Mutational trials of a minibinder against a bacterial nucleotidyltransferase

The target was a nucleotidyltransferase from candidate-phyla bacteria, or possibly one domain of it.

Target sequence: MNNALESITDDFNKALNRLSEALELAPTRIHKDATIQRFEFCFELSWKTIKLFLNNQGIECKSPRDCFRRAADYGLIDNPARWFDFLDARNLIAHTYNIKTADKIYKKAAIFRKNAQKLLNELKEQ

Starting binder sequence: MTKETLEEGIATYRRLYREKGYSPREAVHRTIRDLYAVVGNIEDFDEKMEFWDFLQERGEELV

In silico complex, binder last:
Amino acid sequence: MNNALESITDDFNKALNRLSEALELAPTRIHKDATIQRFEFCFELSWKTIKLFLNNQGIECKSPRDCFRRAADYGLIDNPARWFDFLDARNLIAHTYNIKTADKIYKKAAIFRKNAQKLLNELKEQ
Amino acid sequence: MTKETLEEGIATYRRLYREKGYSPREAVHRTIRDLYAVVGNIEDFDEKMEFWDFLQERGEELV
């Protein structure tokens, strides 16, 4: 693992730990909004880490969807459709953030954390 | 960014939401939500986490 990949993977790990901590708090409105921001940040790091990893293997991907598809083909993730659902949740943050969508995103963030941990473990094994 | 600047932001956003007719409690929630996004644009990892923690604590106190 080279310096750049090691650095972004470490940032991804740290961001995931902070997301996990936020999810353990009582689900107040303040805490849900905190969790959602940490989810967005961690999600961005997840696909950028995939992108850099695949690039080091000679595989180029240019968008989150493309990167998740190629990650599944490579064996980094087992279900790209679930990661497309995480992307949809991330896009809700940018476009239609309200109390109702916040609850939906918060629930997705909990599912994302588990899948992101599996990805992080797989990346470390490579 | 500094904690002092962020406190000024909290006061300003709360005032503007109150002027729009939101309750004191709703103004706090909307303020903290908006400022989480502002802090999210900080590039430095440790600085971002420090100010997110600060906003969470202030939100808990003000609500």
């Amino acid at each position: 693992m080279n310096n750049a990949l090691e650095s972004i993977t470490d940032d991804f790990n740290k961001a995931l730990n902070r997301l996990s901590e936020a999810l353990e708090l009582a689900p107040t409105r303040i805490h849900k909004d905190a969790t959602i921001q940490r989810f967005e940040f961690c999600f961005e790091l997840s696909w950028k880490t995939i992108k850099l990893f695949l690039n080091n293997q000679g595989i180029e991907c240019k968008s989150p969807r493309d990167c998740f598809r190629r990650a599944a083909d490579y064996g980094l993730i087992d279900n790209p459709a679930r990661w497309f659902d995480f992307l949809d949740a991330r896009n809700l943050i940018a476009h239609t953030y309200n109390i109702k969508t916040a609850d939906k995103i918060y629930k997705k963030a909990a599912i994302f954390r588990k899948n992101a941990q599996k990805l992080l473990n797989e990346l470390k094994e490579q | 960014m500094t904690k002092e600047t962020l406190e000024e932001g909290i006061a300003t956003y709360r005032r503007l939401y109150r002027e729009k007719g939101y309750s004191p409690r709703e103004a706090v929630h909307r303020t903290i939500r908006d400022l989480y996004a502002v802090v999210g644009n900080i590039e430095d990892f440790d600085e971002k986490m420090e100010f997110w923690d600060f906003l969470q604590e202030r939100g808990e106190e003000l609500v």

Every structure and binding outcome described here was computed, and none was measured in an experiment.

Trial 1 made Y36Q and Q56E in the starting binder. Tyr36, in helix 2, had rested against target Asp33, Ala34 and Gln37 and hydrogen-bonded to the Ile30 backbone. Binder Gln56, in helix 3, had touched target His31. The variant was predicted to stick far worse than the starting design. Glu56 formed a salt bridge with target Arg38, but Gln36 reached only target Gln37. The new charge pair probably could not make up for the lost ring.

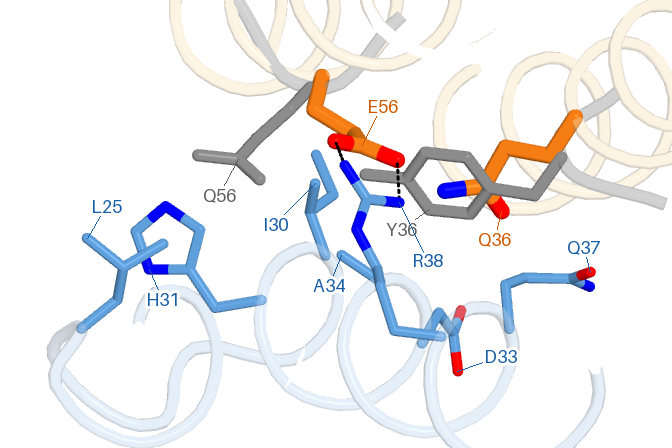
Y36Q and Q56E near target Ile30, His31, Gln37 and Arg38, with old side chains gray, new ones orange and target residues blue. In every panel, a dashed line is a polar contact in that particular model; the text counts only contacts that most of the models share.

Trial 2 made M49A and W52F in helix 3 of the starting design. Met49 had touched target Arg18 and Phe41, and Trp52 had lain against target Gln37, Arg38 and Phe41. Predicted affinity was about unchanged, and neither mutation was kept. Ala49 still met target Arg18, adding a backbone hydrogen bond, and Phe52 retained target Gln37 and Phe41. The smaller residues apparently preserved enough of the packing.

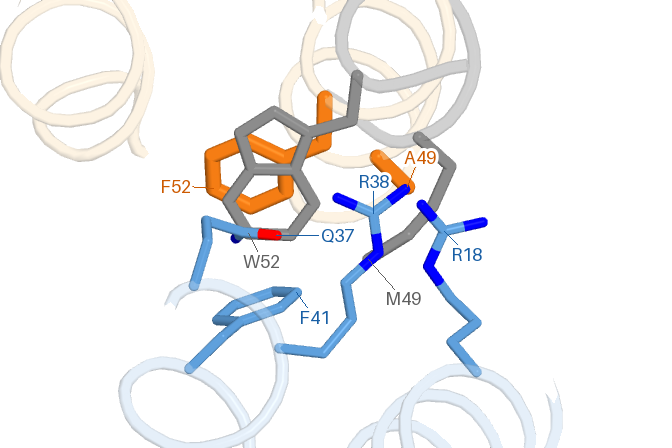
M49A and W52F beside target Arg18, Gln37, Arg38 and Phe41.

Trial 3 made H29Y and G40A in helix 2. Binder His29 had rested on target Arg29 and Ile30, while Gly40 had no lasting target contact. The pair was computed to be favorable for binding and gave the new best design so far. Tyr29 kept the same partners, Ala40 stayed off the target, and binder Trp52 gained a hydrogen bond to target Gln37. The larger ring may have packed better, or alanine may have steadied the helix, but the two effects were not separated.

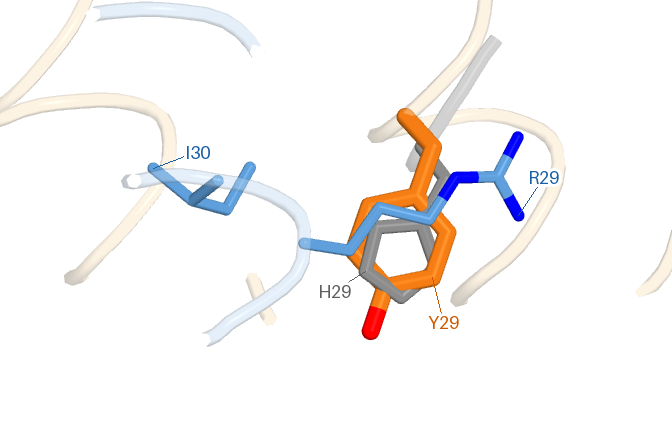
H29Y beside target Arg29 and Ile30.

Trial 4 applied E26I and Y29F to that design. Glu26, in helix 2, had formed a salt bridge with target Arg29, and Tyr29 had touched target Arg29 and Ile30. Modelled binding appeared greatly diminished. The binder shifted, bringing Ile26 onto target Tyr97 and Phe29 against target Asp33, Ile36, Gln37 and Tyr97. Losing the salt bridge may have released this part of the helix, though the missing hydroxyl could also have mattered.

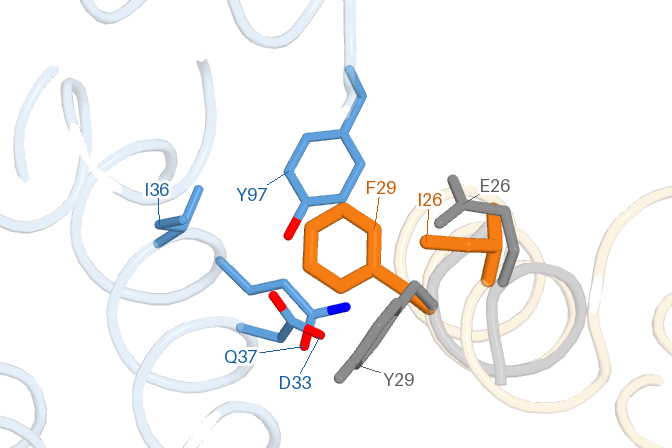
E26I and Y29F near target Asp33, Ile36, Gln37 and Tyr97, with the old binder laid onto the new pose.

Trial 5 made W52V and D53Y. Trp52 had contacted target Arg18, Gln37, Arg38 and Phe41, and Asp53 had paired with target Arg18. This binder was expected to stick far worse than the best design so far. It could not be placed reliably on the target, so its contacts were unknown. Removing a large ring and the neighboring charge together plausibly deprived helix 3 of its hold.

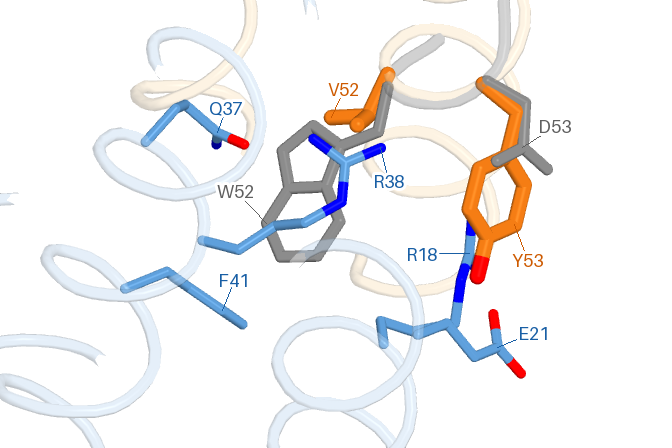
W52V and D53Y laid onto the earlier design's pose, near target Arg18, Gln37, Arg38 and Phe41.

Trial 6 made F45Q and W52D in helix 3. Phe45 had lain against target Asp11, Lys14, Ala15 and Phe41, and Trp52 against target Arg18, Gln37, Arg38 and Phe41. Computed affinity was sharply reduced. Gln45 kept only target Phe41, while Asp52 formed salt bridges with target Arg18 and Arg38. Charge pairing seemed a poor substitute for burying the nonpolar surface around target Phe41.

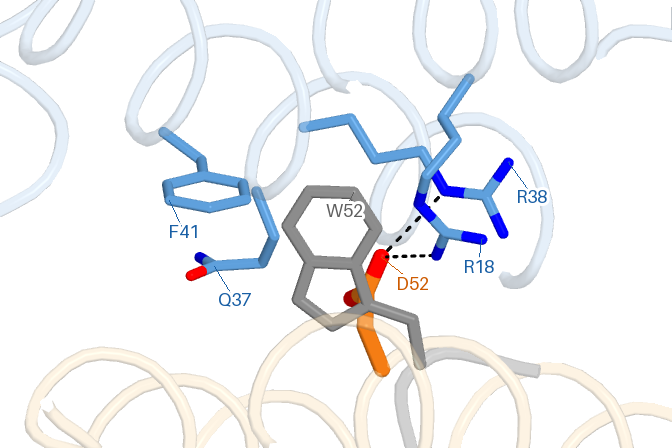
W52D among target Arg18, Gln37, Arg38 and Phe41.

Trial 7 made D34S and W52F. Binder Asp34, in helix 2, had no stable target contact, and Trp52 had touched target Arg18, Gln37, Arg38 and Phe41. The mutations were predicted to favor binding, and both were carried forward. Phe52 lay on target Gln37 and Phe41, Ser34 stayed off the target, and binder Arg33 regained contact with target Asp33. Since W52F had been neutral alongside M49A, phenylalanine seemed sufficient here, but the gain could not be assigned to either mutation.

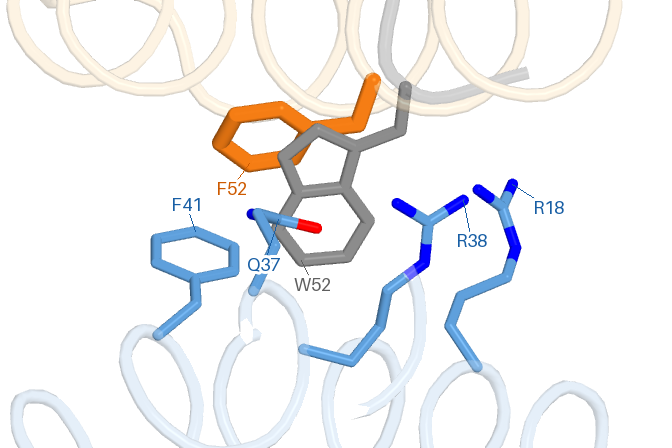
W52F among target Arg18, Gln37, Arg38 and Phe41.

Trial 8 made D53E and E57K in helix 3. In the design from trial 7, Asp53 had formed salt bridges with target Arg18 and Arg38, while Glu57 had no lasting target partner. Binding appeared enhanced in the prediction, and this became the best design so far. Glu53 paired only with target Arg18, Lys57 remained off the target, and binder Met49 gained contact with target Ala15. These contacts did not clearly explain the gain. Lys57 might have stabilized the helix by attracting Glu53, one turn away.

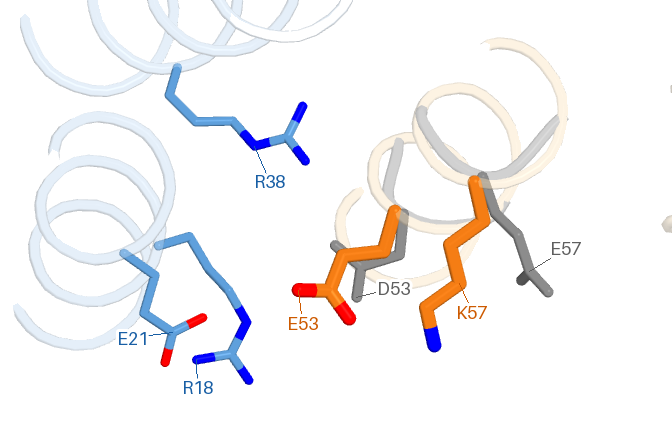
D53E and E57K near target Arg18, Glu21 and Arg38.

Trial 9 made Y29L and E60Q. Tyr29 had rested on target Arg29 and Ile30, and Glu60, late in helix 3, had hydrogen-bonded to target His31. The variant was predicted to stick worse than the best design so far. Leu29 kept the same partners, and Gln60 touched target Thr28, Ile30 and His31, moving its hydrogen bond to Thr28. New salt bridges formed elsewhere, but the one between binder Glu26 and target Arg29 disappeared, which may have cost more.

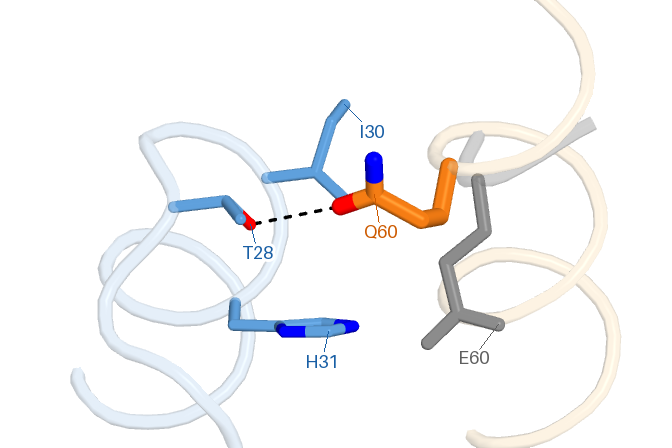
E60Q beside target Thr28, Ile30 and His31.

Trial 10 made E26S and Y36F. Glu26 had paired with target Arg29, and Tyr36 had lain on target Ala34 and Gln37. Modelled affinity fell steeply. Ser26 made no lasting contact, whereas Phe36 kept the tyrosine's partners and added target Asp33. The lost salt bridge was the likelier cause, although a role for the tyrosine hydroxyl could not be excluded.

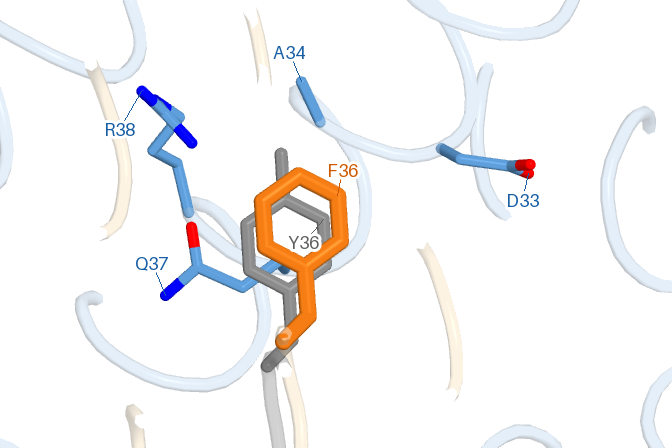
Y36F beside target Asp33, Ala34, Gln37 and Arg38.

Trial 11 made F45N and K48Y in helix 3. Phe45 had touched target Asp11, Lys14 and Phe41, and Lys48 had leaned on that same Phe41. The pair was computed to be strongly unfavorable for binding. No dependable bound arrangement emerged. A small, polar asparagine probably could not replace the ring at position 45, and tyrosine may also have fitted poorly at 48.

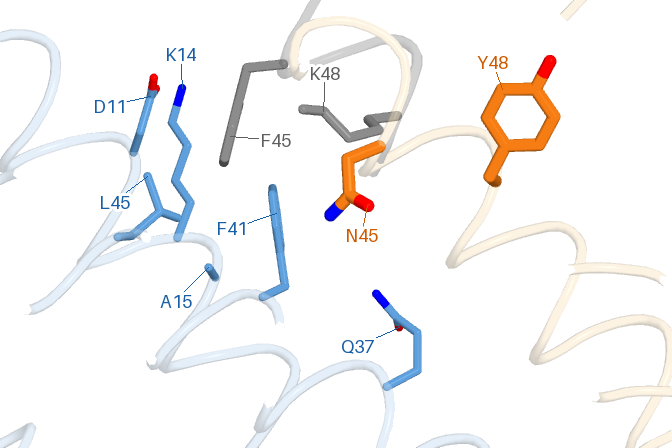
F45N and K48Y laid onto the earlier design's pose, near target Asp11, Lys14, Phe41 and Leu45.

Trial 12 made E26Q and F45H. Glu26 had paired with target Arg29, and Phe45 had rested against target Asp11, Lys14 and Phe41. Predicted binding appeared much diminished. The binder's position on the target was left uncertain. Both replacements roughly preserved shape, suggesting that the charge at 26, the hydrophobicity at 45, or both mattered beyond size.

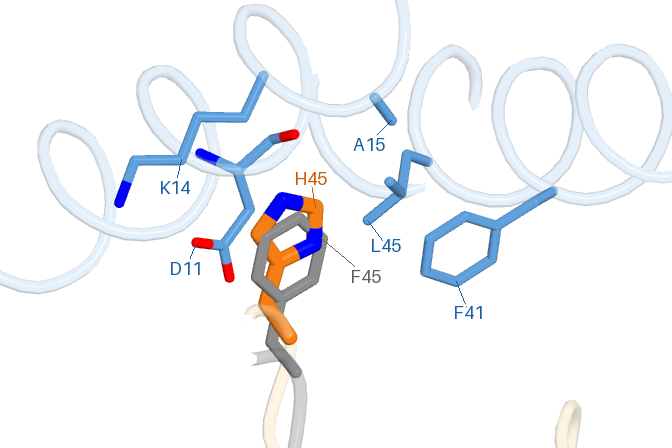
F45H laid onto the earlier design's pose, near target Asp11, Lys14, Ala15 and Phe41.

Trial 13 made Y36A and E60L. Tyr36 had covered target Ala34 and Gln37, and Glu60 had hydrogen-bonded to target His31. This binder was expected to stick far less well than the best design so far. Ala36 reached only target Gln37, and Leu60 touched target Ile30 and His31 without a hydrogen bond. The leucine's packing apparently did not compensate for losing both a ring and a polar interaction.

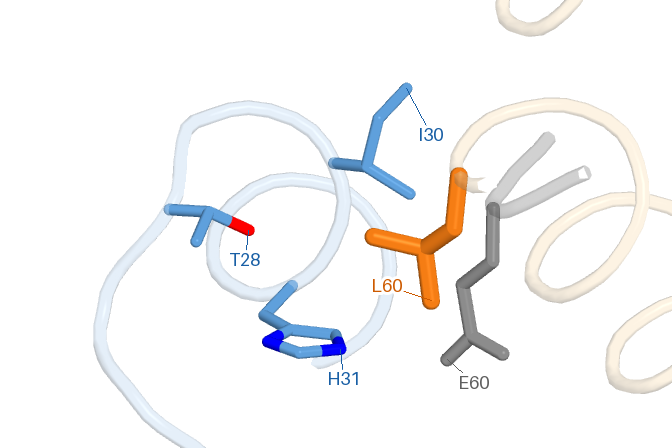
E60L beside target Thr28, Ile30 and His31.

Trial 14 made E26D and R33D in helix 2. Glu26 had paired with target Arg29, and binder Arg33 had lain against target Asp33 and Tyr97. Predicted affinity was reduced. Neither new aspartate held a steady contact with the target. Asp26 kept the charge but was probably too short, and an acid at binder position 33 may have been repelled by target Asp33.

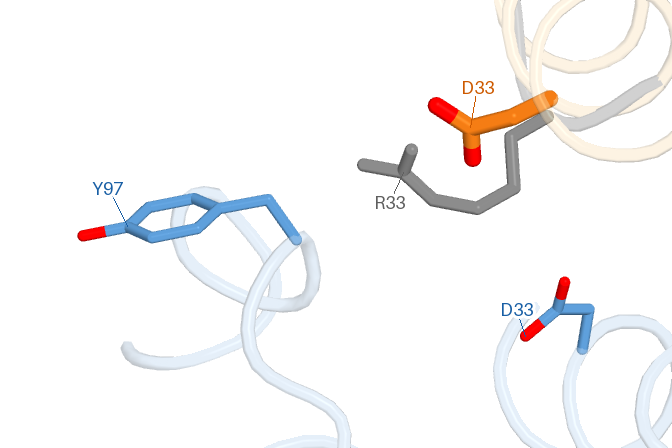
Binder mutation R33D near target Asp33 and Tyr97.

Trial 15 made F52Q and G59F in helix 3. Phe52 had sat on target Gln37 and Phe41, while Gly59 had only grazed target Ile30. The pair was modelled as highly unfavorable for binding. Phe59 settled against target Ile30, but Gln52 made only glancing contact with target Gln37, Arg38 and Phe41. A ring added farther along the helix seemingly could not replace the one at 52.

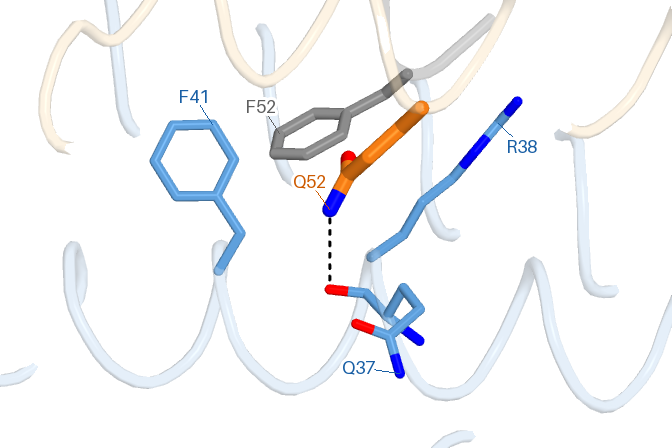
F52Q near target Gln37, Arg38 and Phe41.

Trial 16 made E26V and F52K. Glu26 had paired with target Arg29, and Phe52 had touched target Gln37 and Phe41. Computed binding appeared greatly weakened. The prediction gave no trustworthy placement from which to read contacts. Valine could not form a salt bridge, and lysine would have put a positive charge near target Arg38, so either mutation might have been responsible.

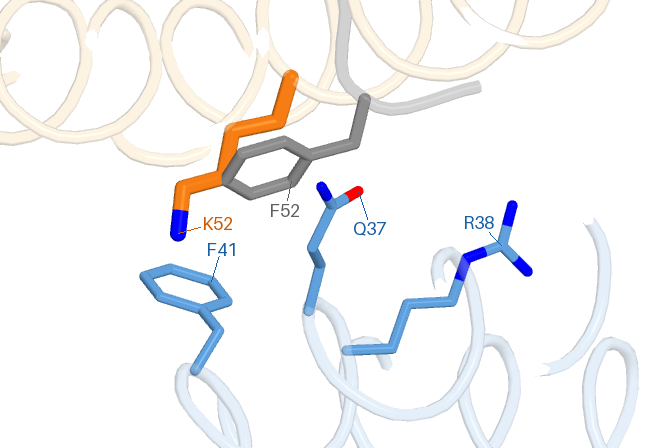
F52K near target Gln37, Arg38 and Phe41.

Trial 17 made R33I and K48R. Binder Arg33 had touched target Asp33 and Tyr97, and Lys48 had touched target Phe41. The variant was predicted to stick worse than the best design so far. Both new residues kept those partners, so the contacts did not explain the decline. Losing a positive charge near target Asp33 was one possible cause.

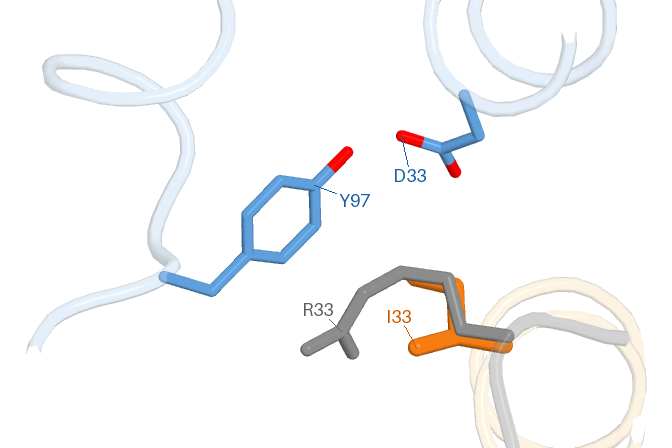
Binder mutation R33I beside target Asp33 and Tyr97.

The best design overall came from trial 8 and carried H29Y, D34S, G40A, W52F, D53E and E57K. It was predicted to bind far better than the starting design, with a confidently modelled interface.

Final binder sequence: MTKETLEEGIATYRRLYREKGYSPREAVYRTIRSLYAVVANIEDFDEKMEFFEFLQKRGEELV

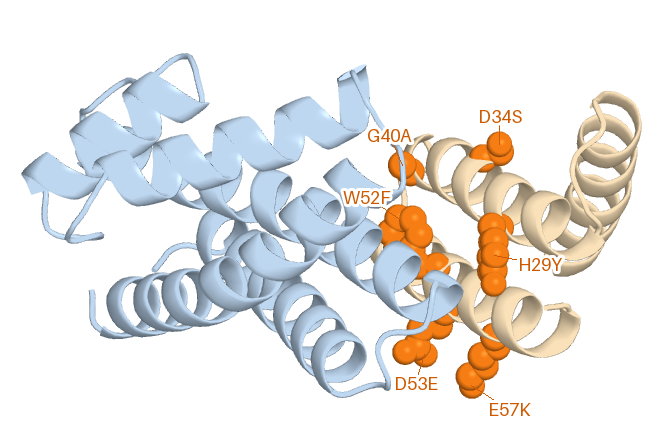
The whole final complex, with the target pale blue, the binder pale orange and side chains that differ from the start shown as orange spheres.

Because mutations came in pairs, the preferences of single positions remained inferences. On binder helix 3, the predictions favored hydrophobic rings around target Phe41: phenylalanine at 45 and phenylalanine or tryptophan at 52, with Lys48 and Met49 alongside. Polar residues completed that face, with Glu53 paired to target Arg18, Gln56 hydrogen-bonded to target Arg38, and Glu60 to target His31. The binder's terminal Val63 rested on target Ile30.

On helix 2, the predictions favored glutamate at 26, with both the charge and the reach to meet target Arg29. They also favored tyrosine at 29 against target Arg29 and Ile30, arginine at 33 beside target Asp33 and Tyr97, and tyrosine at 36 over target Ala34 and Gln37. The changes to avoid, by these predictions, were replacing Glu26, removing the charge of Arg33 or Glu60, and putting small or polar side chains in place of the rings at 36, 45 and 52, even in exchange for new salt bridges.